The target was an anti-sigma regulatory factor from Paenibacillus, possibly a single domain of it.

Target sequence: MGMDMFLIKTPSDAVSVRQQGREIAKKIGFGTVDQTRIAFTISELAMQLVDSPAQGHMVIKAINRNKLELGIEVRLYDHETGAKRWDSDWMNKWVDDLEVKHDDTRGTTITFRRWLPPSYGYERQAGPSVLAAGEE

Starting antibody Fv, each chain numbered sequentially: VH: QVKLQQSGAEFVKAGASVKLSCKTSGYTPLIFLYHWVKQSPGQGLEWIGEIDLFTFKINYNQKFKGKATLTVDKSSSTAYMHLNSLTSEDSAVYYCTSVWNLNESWGQGTTVTVSS VL: DIELTQSPLSLPVSLGDQASISCTSSQSLVDDDGNNYLHWYLQKPGQSPKLLIYTGSKRASGVPDRFSGSGSGTDFTLKISRVEAADLGIYFCSQTLDSEITFGGGTKLEIK

Here is the predicted structure of the unmutated complex.
Amino acid sequence: MGMDMFLIKTPSDAVSVRQQGREIAKKIGFGTVDQTRIAFTISELAMQLVDSPAQGHMVIKAINRNKLELGIEVRLYDHETGAKRWDSDWMNKWVDDLEVKHDDTRGTTITFRRWLPPSYGYERQAGPSVLAAGEE
Amino acid sequence: QVKLQQSGAEFVKAGASVKLSCKTSGYTPLIFLYHWVKQSPGQGLEWIGEIDLFTFKINYNQKFKGKATLTVDKSSSTAYMHLNSLTSEDSAVYYCTSVWNLNESWGQGTTVTVSS
Amino acid sequence: DIELTQSPLSLPVSLGDQASISCTSSQSLVDDDGNNYLHWYLQKPGQSPKLLIYTGSKRASGVPDRFSGSGSGTDFTLKISRVEAADLGIYFCSQTLDSEITFGGGTKLEIK
């Protein structure tokens, strides 16, 4: 569960990457509401990428910050170099970090991150995401 | 409650090798990182290295490259550290840690004593 | 290598005193997003270290509010508003900005 790359050409690809993003978020330990929010955000970005004339892809990976905070990072690469307006403003309410960069020779890169909430969810008597850490 | 149990004290001669273990047990959240730390008598703490459990990438303190080898058995939730070519300077207490989101648990430490 | 220098090396106190411990880094520990990669640990006598403060100012789970961390960049301070017997031991700062973690040399908090 380190890093996964997803080529996005069709709406079916967007459905697939949404599902994979949900599974990665689940393995990291996000609760169901956050899994849904992450999956939705991935799907919305992937659908905008489907309309791109250039081939694009997404990368999803587990990340940490300061070797203590666990999270998920999703990065989208759109190689279309022409002026293109990405619809990303709505994401500020759904994600913890959002970066949008455009380069006239390399295209657009959109990065978002979600950080796993503090340990209070960890203290639940039946915390199945904790127990379902892949092999236990 | 997360518990880390480290292997017992080691009393060895210079030139020998040892393999230390660190087993995580109990109700465990998703552990994503193991660290190893050295504490010499009357000294501060020195970070030896880490294993990332998502990528299996291993990062070492440059000082310990060639001295320490880190491995993990994910199925048994056990981290290992192999120390080779021991000298008296390797005599110390060695800690392992298990990291999960915003939490860090330390083992009880393993004392390694190297005699000439 | 990022060096962390702690001051003082020994801090004798009476119970109920305020205590203040300094950690200075050889280079800035703040990232582009304003996060400080500086942490504090307490090692009580005969015990392993335990995380006390992370990211300069946030208390770890179960840490009393008489502990507070402050500072940014290169200079960080840990304060204990009213020292209790359970607070005695060695305090370490640590940085995780670099790929290699480093620790300060420690500050021993002890009774006068």

All structures and binding outcomes here were predicted by computation, and none was measured experimentally.

Trial 1 put isoleucine in place of heavy Phe32 and aspartate in place of light His39, and was predicted to destabilize the complex severely relative to the starting design, the initial reference. The phenylalanine had lain against target Asn64, Lys67, Leu68 and Leu70, and the histidine against target Asn66. The variant could not be placed reliably, so neither loss could be singled out.

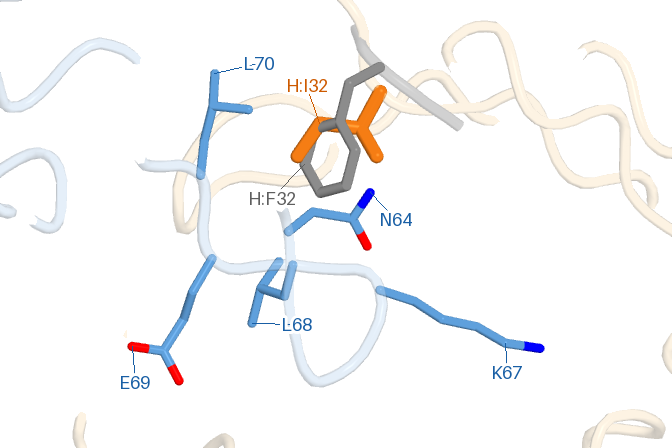
Isoleucine in place of heavy Phe32 near target Asn64, Lys67, Leu68 and Leu70, with the old side chain gray, the new one orange and target residues blue. In every panel, a dashed line is a polar contact in that particular model; the text goes by what most predictions agree on, which may be fewer bonds.

Trial 2, with valine in place of both heavy Glu50 and heavy Phe54, was expected to hurt greatly. Glu50 had formed a salt bridge with target Lys67, while Phe54 had covered target Met1, Ala62 and Leu70. No dependable binding geometry emerged, plausibly because valine offers neither the charge nor the reach.

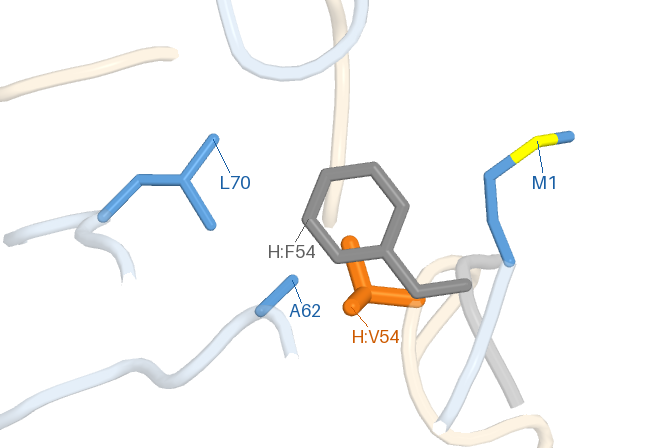
Valine in place of heavy Phe54, with target Met1, Ala62 and Leu70.

In trial 3, isoleucine in place of heavy Pro29 and serine in place of heavy Leu33 were predicted to be deleterious. Ile29 met target Tyr122, whereas proline had only grazed target Val130. The small, polar serine, however, lost the leucine's packing against target Lys67, which may have outweighed that gain.

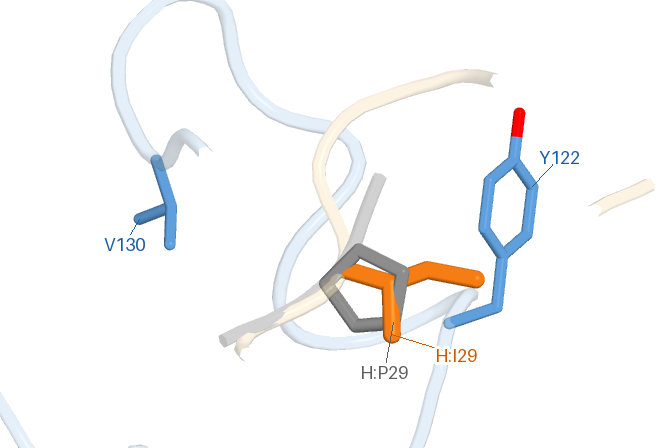
Isoleucine in place of heavy Pro29, with target Tyr122 and Val130.

Trial 4 introduced leucine in place of heavy Val99 and lysine in place of heavy Asn103, a pair predicted to be strongly deleterious. Val99 had rested on target Leu68, which Asn103 only brushed. Longer side chains may have crowded this spot, although the modelled arrangement was too uncertain to tell.

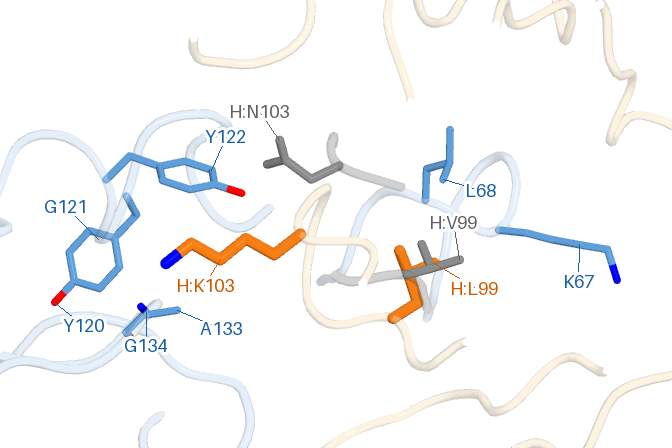
Leucine in place of heavy Val99 and lysine in place of heavy Asn103, with target Lys67, Leu68 and Tyr122.

For trial 5, phenylalanine in place of heavy Val99 and glutamate in place of light Ile101 were predicted to destabilize the complex greatly. The original residues had packed against target Leu68 and Lys67, respectively, and the variant had no trustworthy placement. Excess bulk at heavy position 99 was again a possible cause, as was losing the isoleucine's nonpolar surface.

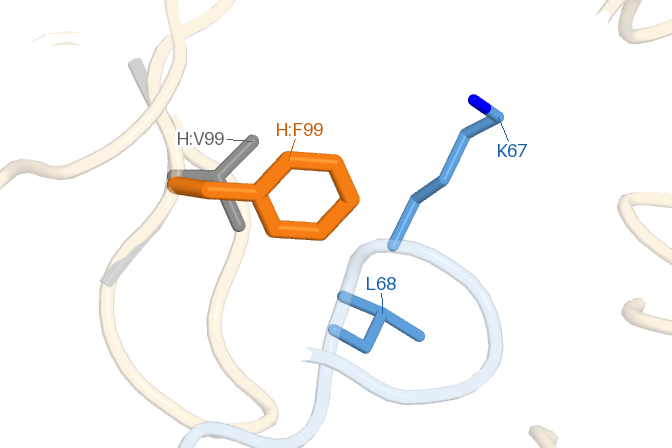
Phenylalanine in place of heavy Val99, laid onto the earlier design's pose, with target Lys67 and Leu68.

Trial 6 placed glutamine in place of light Asn35 and serine in place of light Tyr37, and was predicted to stabilize the complex. Asn35 had scarcely reached target Arg65, but the longer glutamine packed against it and hydrogen-bonded to target Asn66. Ser37 traded the tyrosine's packing on both residues for a hydrogen bond to Asn66. The antibody shifted, and light Asp33 gained a salt bridge with Arg65, suggesting that polar partners suited this target loop. This variant became the reference.

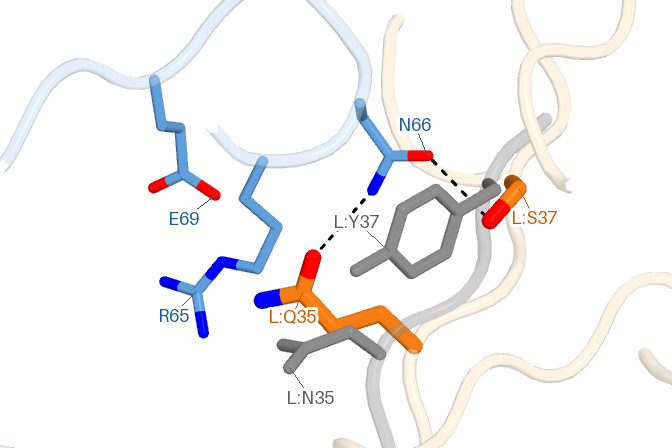
Glutamine in place of light Asn35 and serine in place of light Tyr37, with target Arg65, Asn66 and Glu69.

In trial 7, phenylalanine in place of heavy Leu33 and arginine in place of heavy Leu102 were predicted to be neutral. Phe33 retained target Lys67 and added target Asn64. Arg102 kept the backbone hydrogen bond with target Leu68 and gained a salt bridge with target Glu69, but approached the like-charged target Arg65. The binder also moved, breaking the bond from light Gln35 to target Asn66, so gains and losses may have cancelled. Neither mutation was kept.

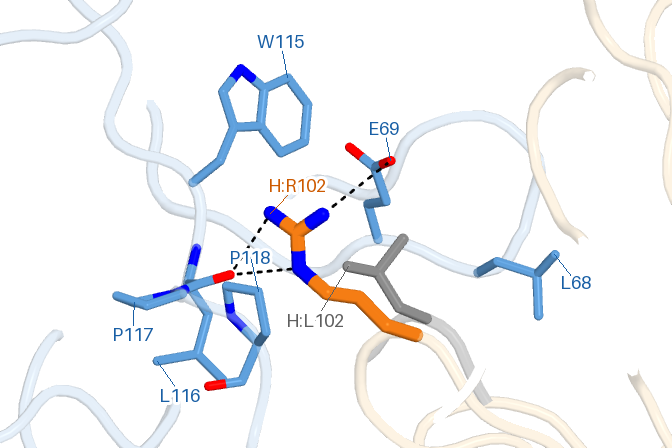
Arginine in place of heavy Leu102, with target Leu68, Glu69, Leu116 and Pro118.

Trial 8, with arginine in place of heavy Leu30 and alanine in place of light Thr55, was expected neither to help nor to hurt. Heavy position 30 exchanged target Ile28 for target Gly29, while light position 55 remained at the fringe of target Asn66. Both sites seemed peripheral, and the reference stood.

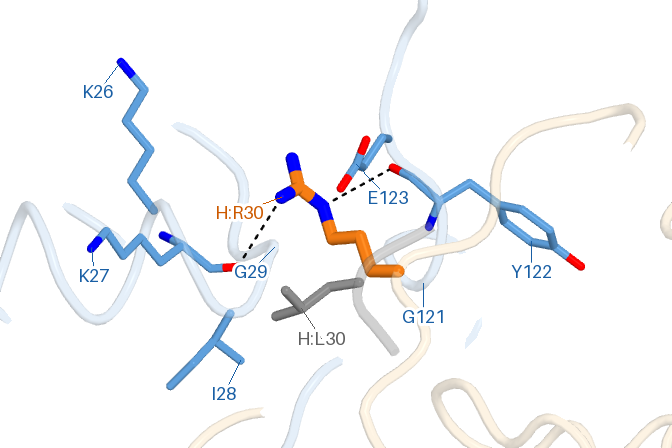
Arginine in place of heavy Leu30, with target Lys27, Ile28 and Gly29.

Aspartate in place of heavy Pro29 and asparagine in place of light Asp31, tested in trial 9, were predicted to be beneficial. Asp29 made no lasting contact, whereas proline had by then rested on target Tyr122. Asn31 only skimmed target Asn66, much as the aspartate had. The antibody repositioned, but its contacts did not explain the improvement. Both mutations joined the reference.

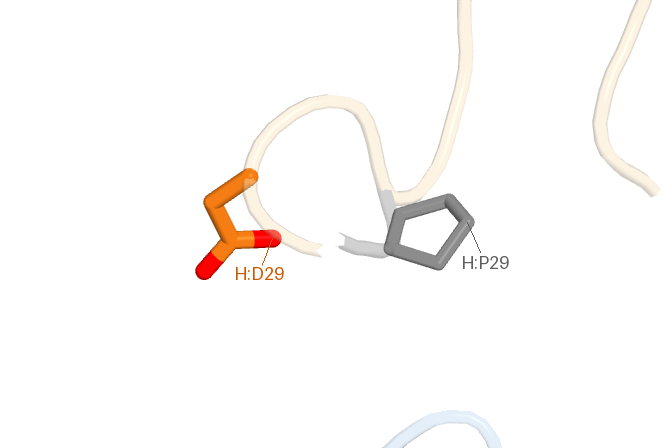
Aspartate in place of heavy Pro29, with the old binder laid onto the new pose and no target residue close enough to draw.

Trial 10 combined tryptophan in place of heavy His35 with serine in place of heavy Asn103, and was predicted to be neutral. Tryptophan lost the histidine's contact with target Lys67, and serine came just within reach of target Leu68. The histidine contact thus appeared dispensable, though neither mutation was retained.

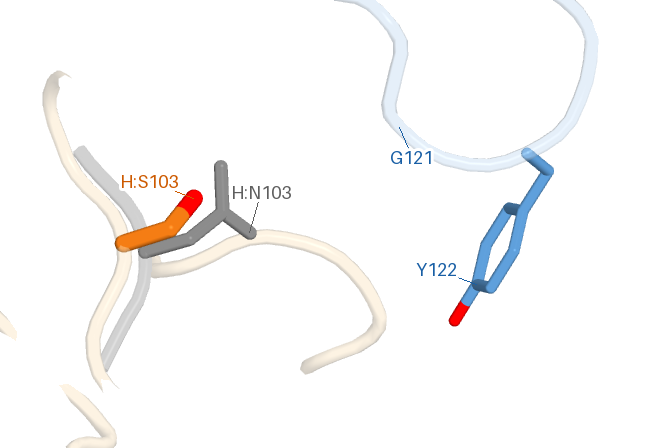
Serine in place of heavy Asn103, with target Gly121 and Tyr122.

In trial 11, threonine in place of heavy Val99 and histidine in place of heavy Asn101 left predicted stability essentially unchanged. Threonine, similar in shape to valine, still packed on target Leu68. Histidine preserved the hydrogen bonds to the backbone of target Leu70, Leu116 and Pro117, and added packing on target Glu69 and Tyr120. Conserved shape and bonding probably explained the tolerance, and the reference was unchanged.

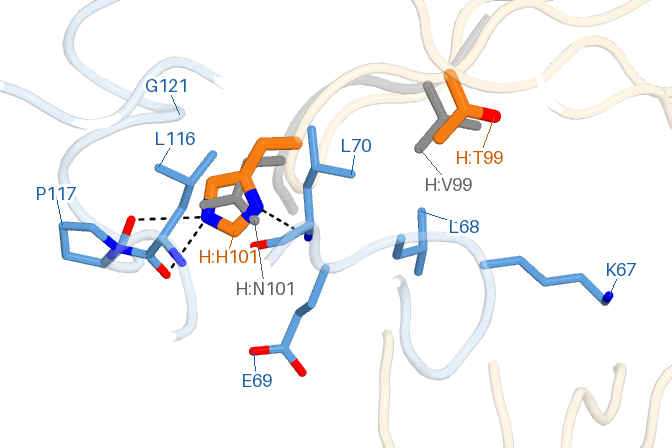
Threonine in place of heavy Val99 and histidine in place of heavy Asn101, with target Leu68, Leu70, Leu116 and Pro117.

Trial 12, with glutamine in place of heavy Glu50 and proline in place of light Asp33, was predicted to destabilize the complex. Glutamine reduced the salt bridge with target Lys67 to a hydrogen bond. Proline gave up the salt bridge with target Arg65, and escaping the nearby negative charge of target Asp97 apparently did not compensate. Either lost charge pair could have been responsible.

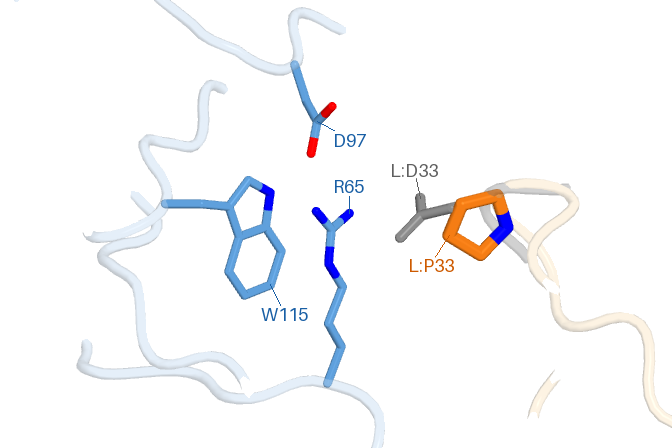
Proline in place of light Asp33, with target Arg65, Asp97 and Trp115.

Asparagine in place of heavy Phe54 and valine in place of light Ser37 made up trial 13, which was expected to hurt. The phenylalanine had spanned target Ile28, Ala62 and Leu70, but asparagine reached only Ala62. Valine touched target Asn66 without serine's hydrogen bond. New hydrogen bonds elsewhere on the light chain seemingly failed to offset these losses.

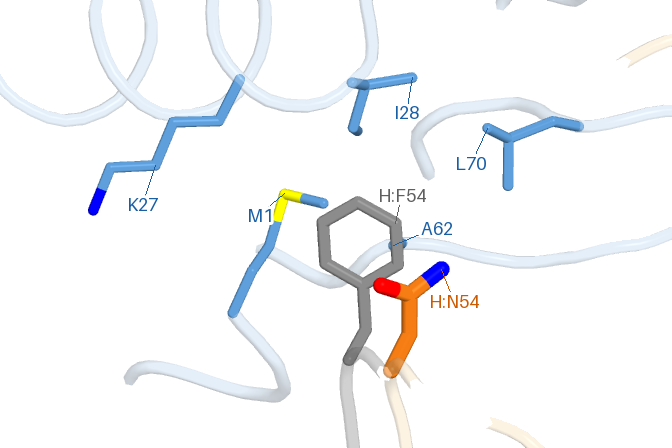
Asparagine in place of heavy Phe54, with target Ile28, Ala62 and Leu70.

In trial 14, proline in place of heavy Leu102 and lysine in place of light Ser37 were predicted to be highly deleterious. Proline, which lacks a backbone amide hydrogen, lost the bond to target Leu68 and the packing on target Leu68, Glu69 and Pro118, bonding to target Ser119 instead. Lys37 still hydrogen-bonded to target Asn66, but the binder shifted and light Asp33 lost target Arg65. The backbone disruption was a plausible cause, though it was not isolated.

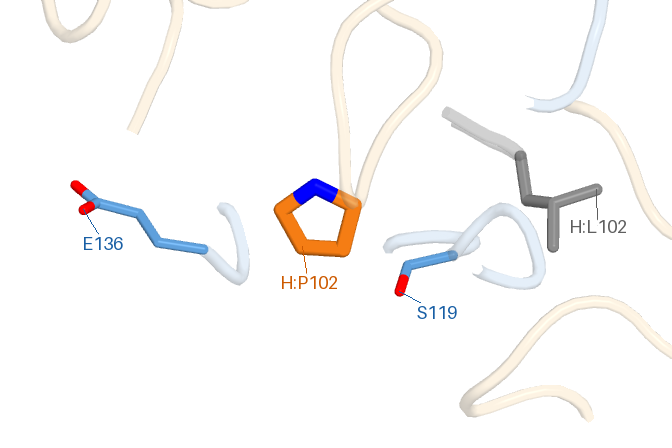
Proline in place of heavy Leu102, with the old binder laid onto the new pose, near target Ser119 and Glu136.

The best design was that of trial 9, carrying heavy Asp29 and light Asn31, Gln35 and Ser37. It was predicted to form a more stable complex than the starting antibody, with moderate confidence in the interface.

Final sequence: VH: QVKLQQSGAEFVKAGASVKLSCKTSGYTDLIFLYHWVKQSPGQGLEWIGEIDLFTFKINYNQKFKGKATLTVDKSSSTAYMHLNSLTSEDSAVYYCTSVWNLNESWGQGTTVTVSS VL: DIELTQSPLSLPVSLGDQASISCTSSQSLVNDDGQNSLHWYLQKPGQSPKLLIYTGSKRASGVPDRFSGSGSGTDFTLKISRVEAADLGIYFCSQTLDSEITFGGGTKLEIK

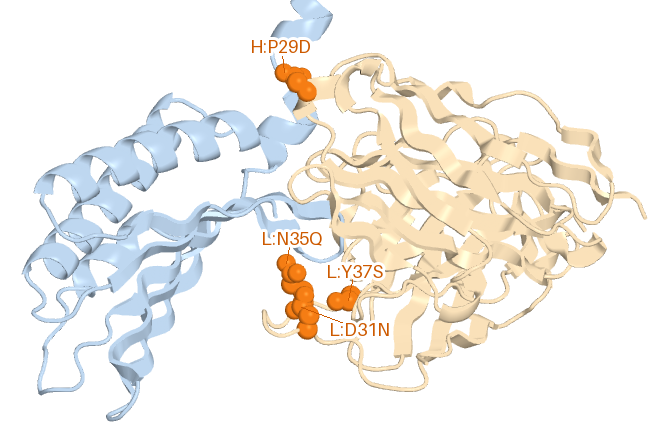
The whole final complex, with the target pale blue, the binder pale orange and side chains differing from the start as orange spheres.

Although mutations were only tested in pairs, the predictions favored a binder that surrounded the target segment from Asn64 to Leu70. Acidic side chains at heavy 50 and light 33 matched target Lys67 and Arg65, while polar ones at light 35 and 37 served target Asn66. Large hydrophobic residues suited heavy 32, 33 and 54, and a compact one suited heavy 99 beside target Leu68. Heavy 101 and 102 anchored the target backbone through hydrogen bonds. The predictions argued against removing those acids, shrinking those hydrophobic residues, enlarging heavy 99 or placing proline at heavy 102.